The target is biopolymer transport protein ExbD/TolR from Nannocystis.

Target sequence: MLAGMPRPRALLLGLWLPLLACDSKAVEAQTAHIQALEGRLQRVEAEAAALTARVKLLEDERLRQPPPQPPAGAAANIVVEVTADGLRVGDETVDLDRFQALLRERLVARPDLSLHVKADTSVEYARVIEVMDRAKAAGVAKIAMVADPALKR

Starting minibinder sequence: PPPRIVRVEIERTVDGRTYREVRDVEVGGSIVIPLNPEDDNYYLIVENYRPRNVGEVTFVFPQFGVTVRIRVIEA

Folding the sequences together gives this model.
């Protein structure tokens, strides 16, 4: 029973009407799908924004803190005092060669050690630079200059 | 009593490029300043920072091409 073939005009109208209805339903279904995808995208974007804000907060807190410290139980840094008479590390007075060797020994135990350089107000800048160059040659990665501006007068 | 806090502007000039930041620092405390923002291995520690009423402290490191200025903006 293949009856129901519309007349030529009715067939053309019939074809357009089902196509219009099918296009309208397809557009509605695609619109709902797009809206669902947009909702999922918005949730992912919100999660990404929340993670970004957390990273930013942690970075801001790190900027308020001194550089990361080494593990507990090990010296965080080595202090060298530069004087007109020589270099002092702890209670030991050393020359540049001994200083470099001492740093190499300490670097074996603590490859991430930091050197803090304190200079007497009477010490020439060139001498401080020489100490820093020797520390760099020994393999010290982190070198801090320690300054006390009240003592500049 | 809580420690006295002052607001300072820290200006670093590195090879002609200038970097500025504002920090709240404790009077008599320490200020840690990276000498080069691209190299965290060299930094300045200013100990016993006691600014007077108005003042700017300048540190020059010619071998790194760096100048650091610390200026009190709110005391």

Structures and effects on binding are all computed rather than measured, and each outcome reflects how a structure prediction model rates the interface.

## Design 1: V60->T

Binder V60, in strand 5, only grazes target Y125. The substitution is predicted to be neutral, so the starting design remains the reference, the best so far on which each new design is built. Threonine keeps the same glancing contact, probably because it matches valine in size and branching.

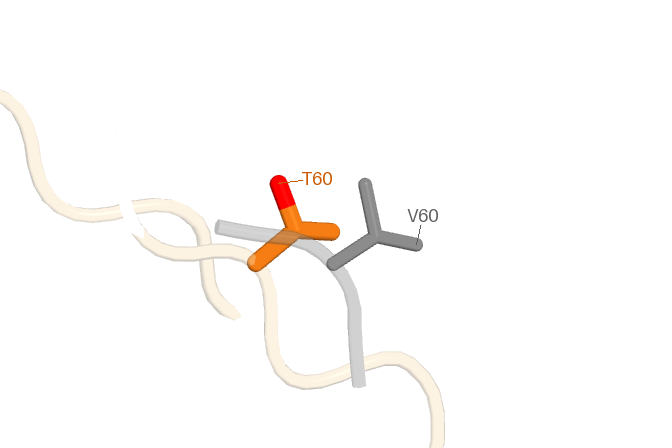
V60->T, with the old side chain gray and the new one orange; target residues, blue in the close-ups, are too distant to be drawn here. Here and below, any dashes link polar atoms that lie close in one sampled model; a bond that most other predictions lack is treated as absent in the text.

## Design 2: I45->M

In binder strand 4, I45 lies against target H116, A144 and V146, while its backbone pairs with target M145 and A147. With methionine, predicted binding is weaker. No reliable pose emerges. A flexible chain may support the strand pairing less well than β-branched isoleucine, which favors an extended backbone.

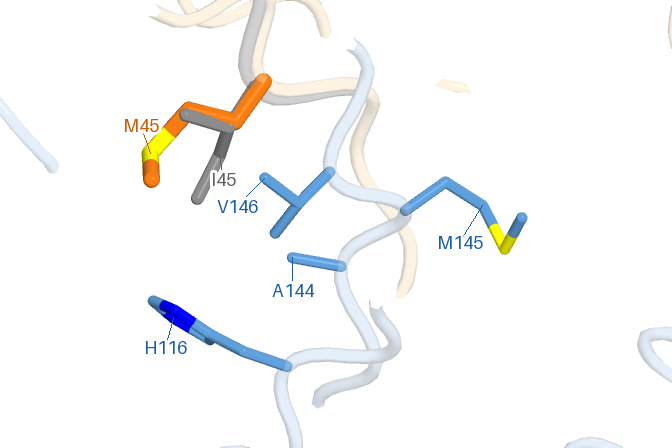
I45->M overlaid on the earlier pose, with target H116, A144, M145 and V146.

## Design 3: L44->R/F59->W

The binder's L44 (strand 4) touches target M145, and its F59 (strand 5) touches target A147. This design ranks far worse. Its placement on the target is uncertain. A charge at a nonpolar contact, an oversized ring, or both could be responsible.

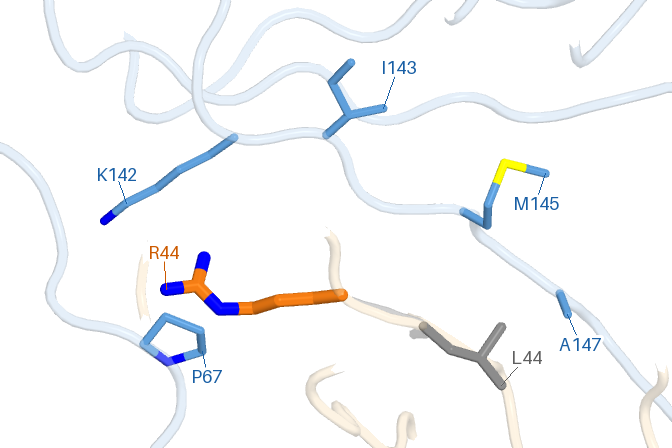
L44->R overlaid on the earlier pose, near target I143, M145 and A147.

## Design 4: I45->L/V57->A

Binder I45 covers target H116, A144 and V146, and binder V57, in strand 5, meets target P149. Predicted affinity is lower for the pair, and the pose is unreliable. Both substitutions remove β-branching from a strand, a plausible cost that cannot be assigned to either alone.

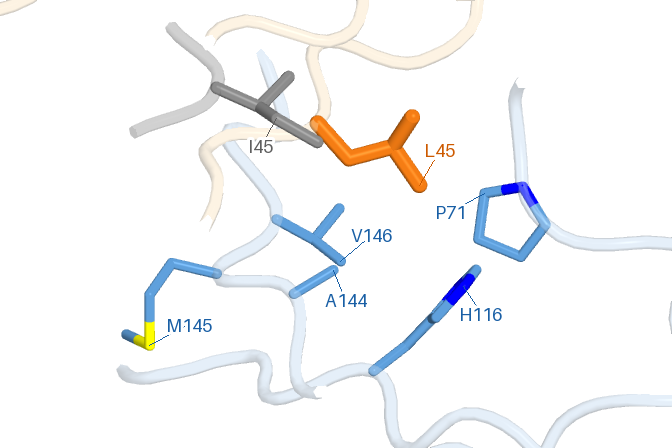
I45->L beside target H116, A144 and V146.

## Design 5: L44->F/I45->L

These neighbors occupy opposite faces of binder strand 4, the first contacting target M145 and the second target H116, A144 and V146. The design is predicted to bind more weakly. With no dependable pose, added bulk and lost β-branching both remain possible causes.

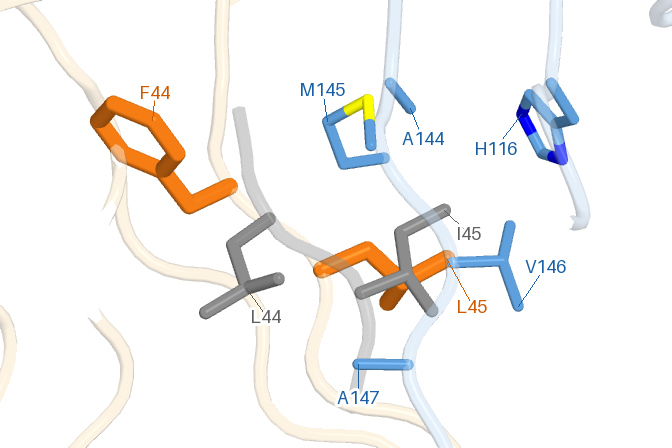
L44->F/I45->L overlaid on the earlier pose, with target H116 and A144 through A147.

## Design 6: I45->Y

An aromatic ring replaces the binder isoleucine that rests on target H116, A144 and V146. The substitution is predicted to be deleterious, and the new contacts are uncertain. Tyrosine, methionine and leucine all lack β-branching, which suggests that shape matters here as well as hydrophobicity.

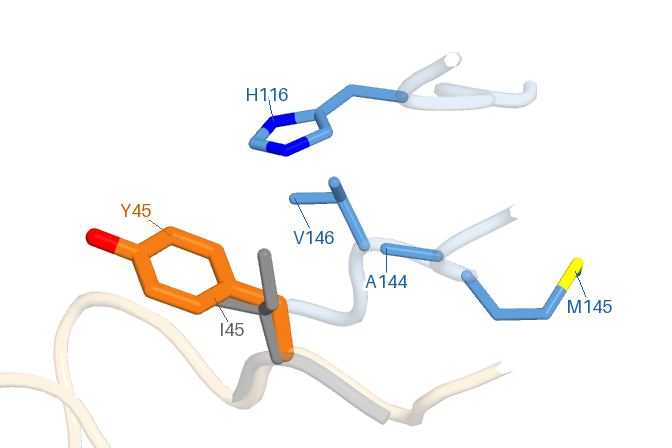
I45->Y overlaid on the earlier pose, near target H116, A144 and V146.

## Design 7: Y42->W

Binder Y42 begins strand 4 and leans on target I143. Tryptophan ranks worse. The complex is not modelled with confidence, but the larger indole may fit poorly in a space that accommodates a phenol.

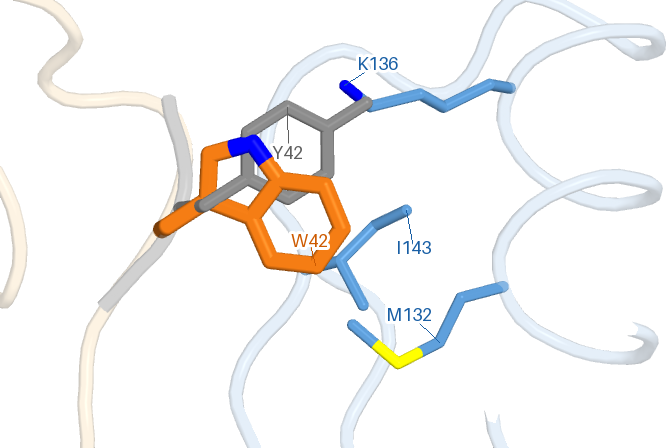
Y42->W among target M132, K136 and I143.

## Design 8: V46->I/E47->R

In strand 4, binder V46 touches target P149. Binder E47 forms a salt bridge with target K118, contacts target V146 and pairs with the backbone of target A147. Predicted binding is weaker, with no trustworthy pose. Charge reversal beside a lysine is a likely cost, although the bulkier isoleucine may contribute.

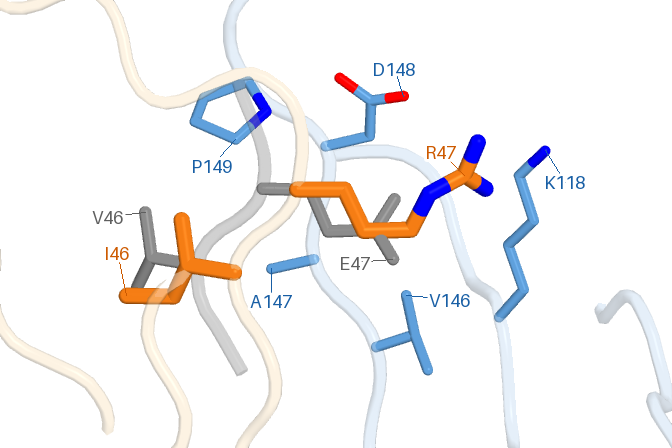
V46->I/E47->R with target K118, V146, D148 and P149.

## Design 9: N41->D

Binder N41, in the loop before strand 4, touches target A141 and shares a backbone hydrogen bond with target I143. Aspartate is predicted to bind more tightly, and this design becomes the reference.

D41 keeps the backbone bond and adds a salt bridge to target K136. Nearby, binder D40 gains a salt bridge and a backbone hydrogen bond to target K142, and binder Y42 reaches target M132. An acidic loop appears to suit these lysines.

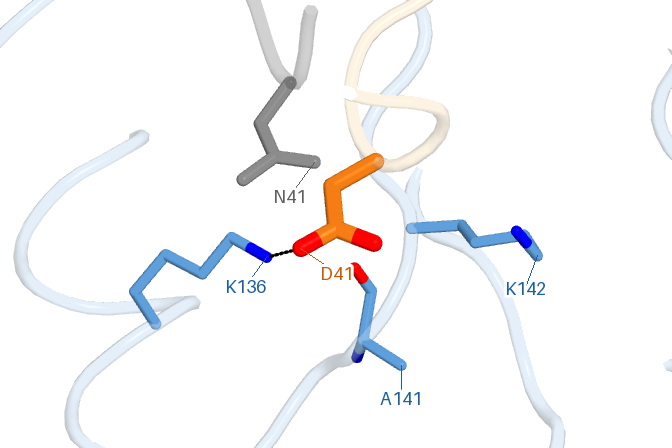
N41->D with target K136, A141 and K142.

## Design 10: R12->T

R12, in binder strand 1, has no persistent contact with the target. Predicted affinity is far higher with threonine, which joins D41 in the new reference.

T12 makes no steady contact either, but the pose shifts. Binder R23 meets target P67, and binder F59 moves from target A147 to P149. Binder D41 loses its salt bridge, binder T58 loses its hydrogen bond to target K152, and binder E47 approaches the like-charged target D148. These mixed changes do not explain so large a gain. Threonine may act indirectly, by stabilizing the binder's sheet.

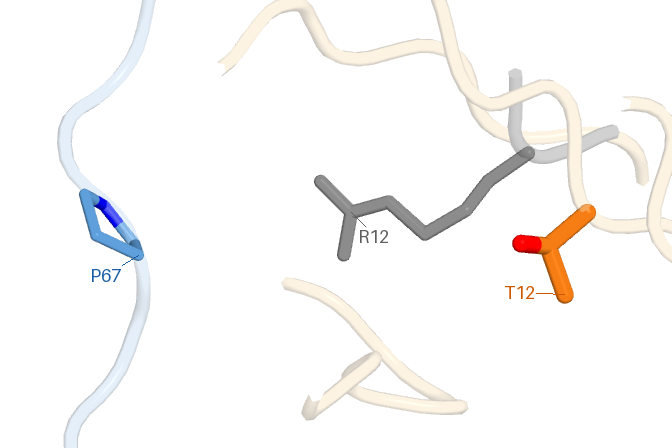
R12->T, with target P67.

## Design 11: S30->P

S30 sits in binder strand 3, without lasting target contact. Proline ranks about the same and is not kept. It too stays off the interface, which may explain the tolerance. Elsewhere, binder D41 regains target K136, while binder P34 leaves target P68.

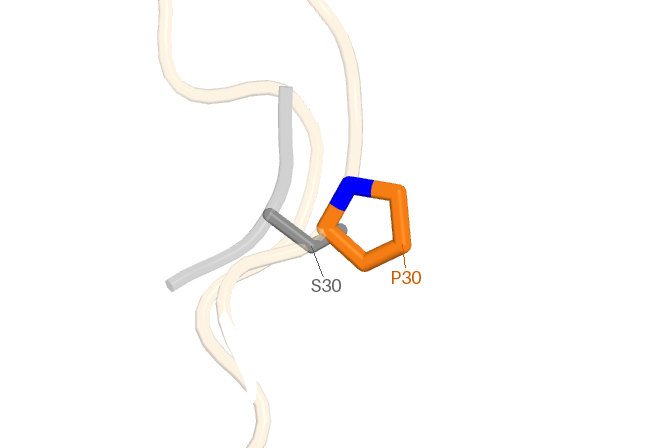
S30->P, with no target residue near enough to draw.

## Design 12: E47->Y

Binder E47 now lies on target V146, close to target D148, and keeps its backbone bond to target A147. Predicted binding is far weaker with tyrosine.

The ring contacts both V146 and D148 of the target, and the backbone bond survives, but binder R23 and P34 part from target P67 and P68. Removing an apparent repulsion is not enough, perhaps because glutamate helps maintain the wider pose.

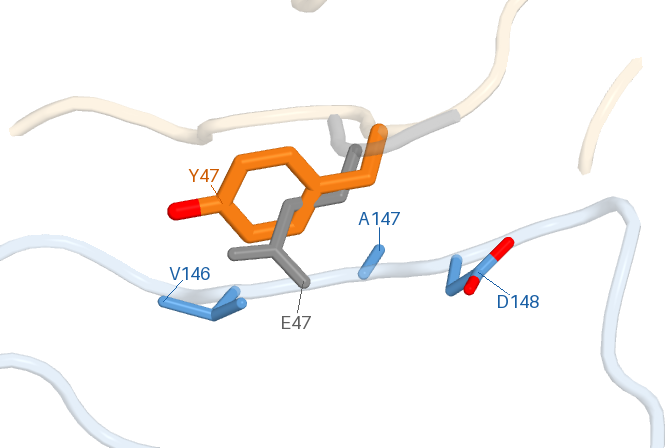
E47->Y beside target V146, A147 and D148.

## Design 13: L44->W

Binder L44, midway along strand 4, rests against target M145. Tryptophan is predicted to be strongly deleterious. It still touches that methionine, yet binder P62 and Q63 lose contacts with target T121 and A119, respectively. The indole may crowd their loop, consistent with the poorer designs containing arginine or phenylalanine here.

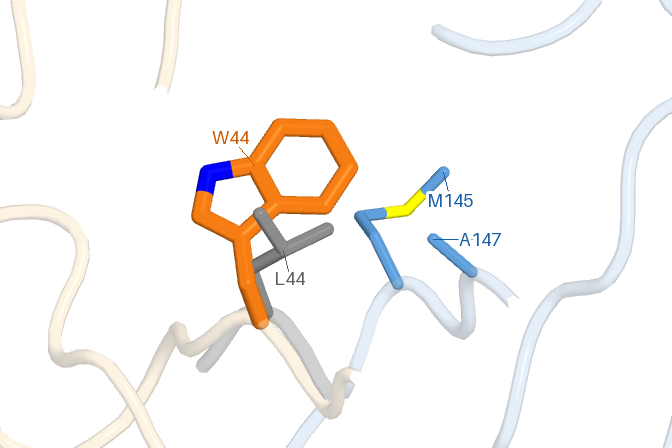
L44->W with target M145 and A147.

## Design 14: Y42->F

This substitution removes only the hydroxyl of binder Y42, which in the reference contacts target M132 and M145. The design ranks far worse. Phenylalanine retains both contacts, but the pose shifts and binder R23, V32 and P34 lose target P67, P68 and P70. Local contacts do not explain this, though the tryptophan result also suggests a specific preference for tyrosine.

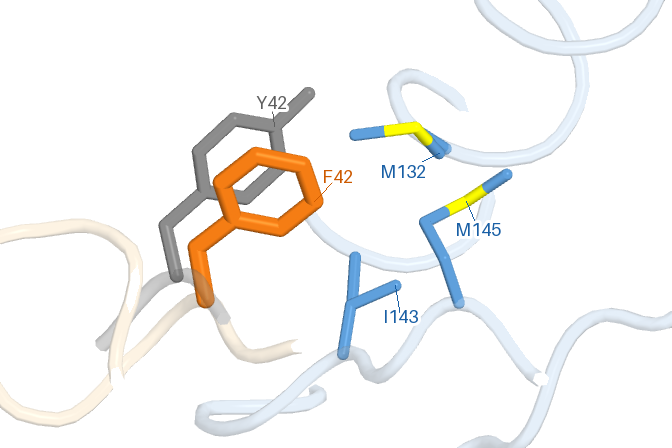
Y42->F among target M132, I143 and M145.

## Design 15: F61->P

Binder F61, in strand 5, sits against target A147. With proline, predicted affinity is much lower. The new residue touches target T121 instead, and binder F59, P62 and Q63 lose target P149, T121 and V123, respectively. Proline removes both an aromatic ring and a backbone hydrogen-bond donor, probably distorting the strand and the following loop.

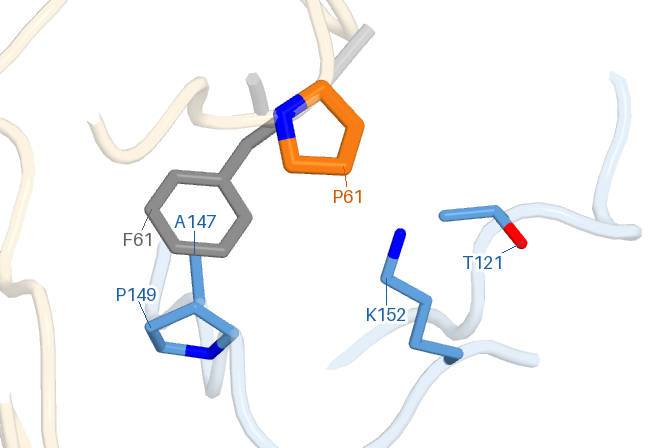
F61->P with target T121, A147, P149 and K152.

## Design 16: E21->P

E21, in binder strand 2, just brushes target L63. The proline design is predicted to bind more weakly. That faint contact disappears, as does the one between binder V32 and target P70. Because the glutamate touches so little, disturbance of the strand seems the likelier cause.

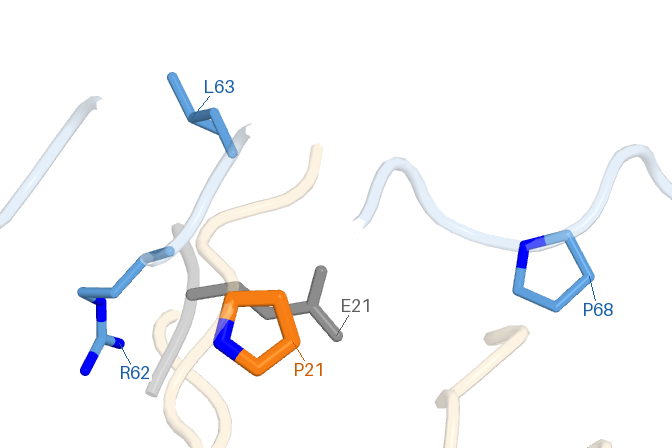
E21->P near target R62, L63 and P68.

## Design 17: V54->N/V57->E

In the reference, neither binder V54, in a loop, nor binder V57, in strand 5, touches the target consistently. Together the substitutions are predicted to be beneficial, and both enter the reference.

The new residues also lack steady contacts, although the salt bridge from binder D41 to target K136 returns. Polar side chains may suit these sites better than valine, but neither substitution can be credited alone.

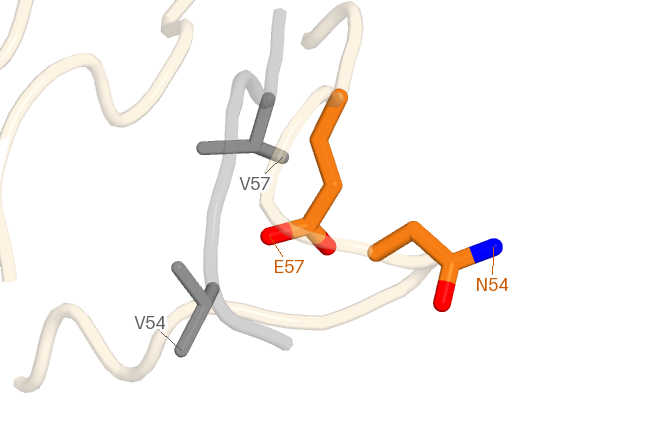
V54->N/V57->E, with no target residue within drawing distance.

## Design 18: Q63->I

Binder Q63, in the loop after strand 5, hydrogen-bonds to the backbone of target A119 and nestles against target A119, D120, T121 and V123. Isoleucine ranks far worse. It contacts target Y125 and I129 in a shifted pose that lacks the binder D41 salt bridge. A hydrocarbon cannot replace the amide's hydrogen bond, which probably anchors this loop.

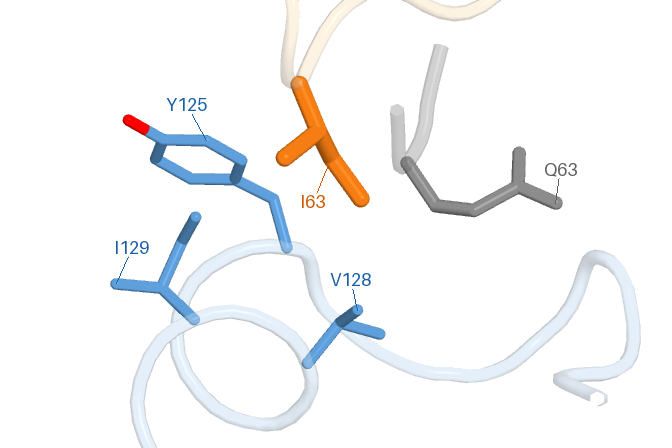
Q63->I, with the old binder overlaid on the new pose, beside target Y125, V128 and I129.

## Design 19: E47->D/T58->D

Binder E47 contacts target V146 and D148 and pairs with target A147, while binder T58, in strand 5, has no regular partner. Predicted affinity is lower. D47 keeps only the backbone bond, and D58 makes no steady contact. Aspartate may be too short to pack as glutamate does, though the two substitutions cannot be separated.

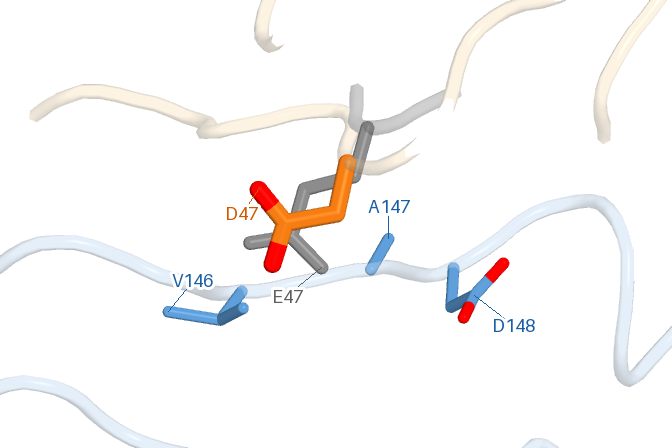
E47->D beside target V146, A147 and D148.

## What the predictions favor

Design 17 is the best overall. It carries R12->T/N41->D/V54->N/V57->E, ranks far better than the start and has a confidently predicted interface.

Final sequence: PPPRIVRVEIETTVDGRTYREVRDVEVGGSIVIPLNPEDDDYYLIVENYRPRNNGEETFVFPQFGVTVRIRVIEA

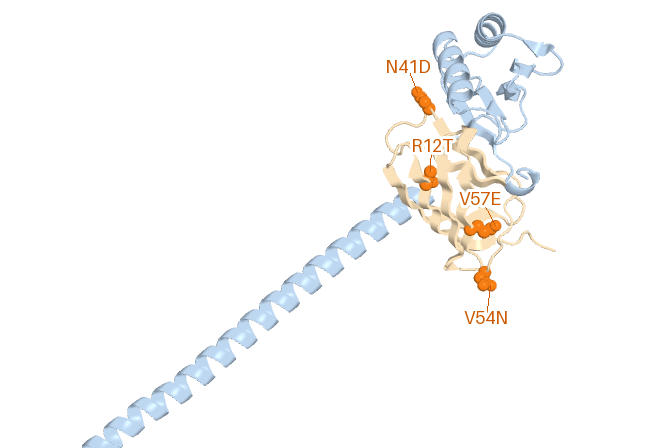
The final complex, with the target pale blue, the binder pale orange and the substituted side chains as orange spheres.

The predictions favor a binder strand that extends the target's sheet, with binder residues 41, 43, 45 and 47 hydrogen-bonding to the backbone of target I143, M145 and A147. Acidic residues at binder 40 and 41 complement target K142 and K136. Along the binder strand, the preferred side chains are tyrosine at 42 against target M132, leucine at 44 against target M145, isoleucine at 45 over target A144 and V146, and glutamate at 47, despite the nearby target D148.

A second patch favors phenylalanine at binder 61, on target A147, and a hydrogen-bonding glutamine at binder 63, on target A119. Away from the interface, threonine at binder 12 and the polar pair at 54 and 57 are predicted to help.

The predictions argue against enlarging binder residues 42, 44 or 45, removing the hydroxyl at 42, making 63 hydrophobic, or placing proline at strand positions 21 and 61.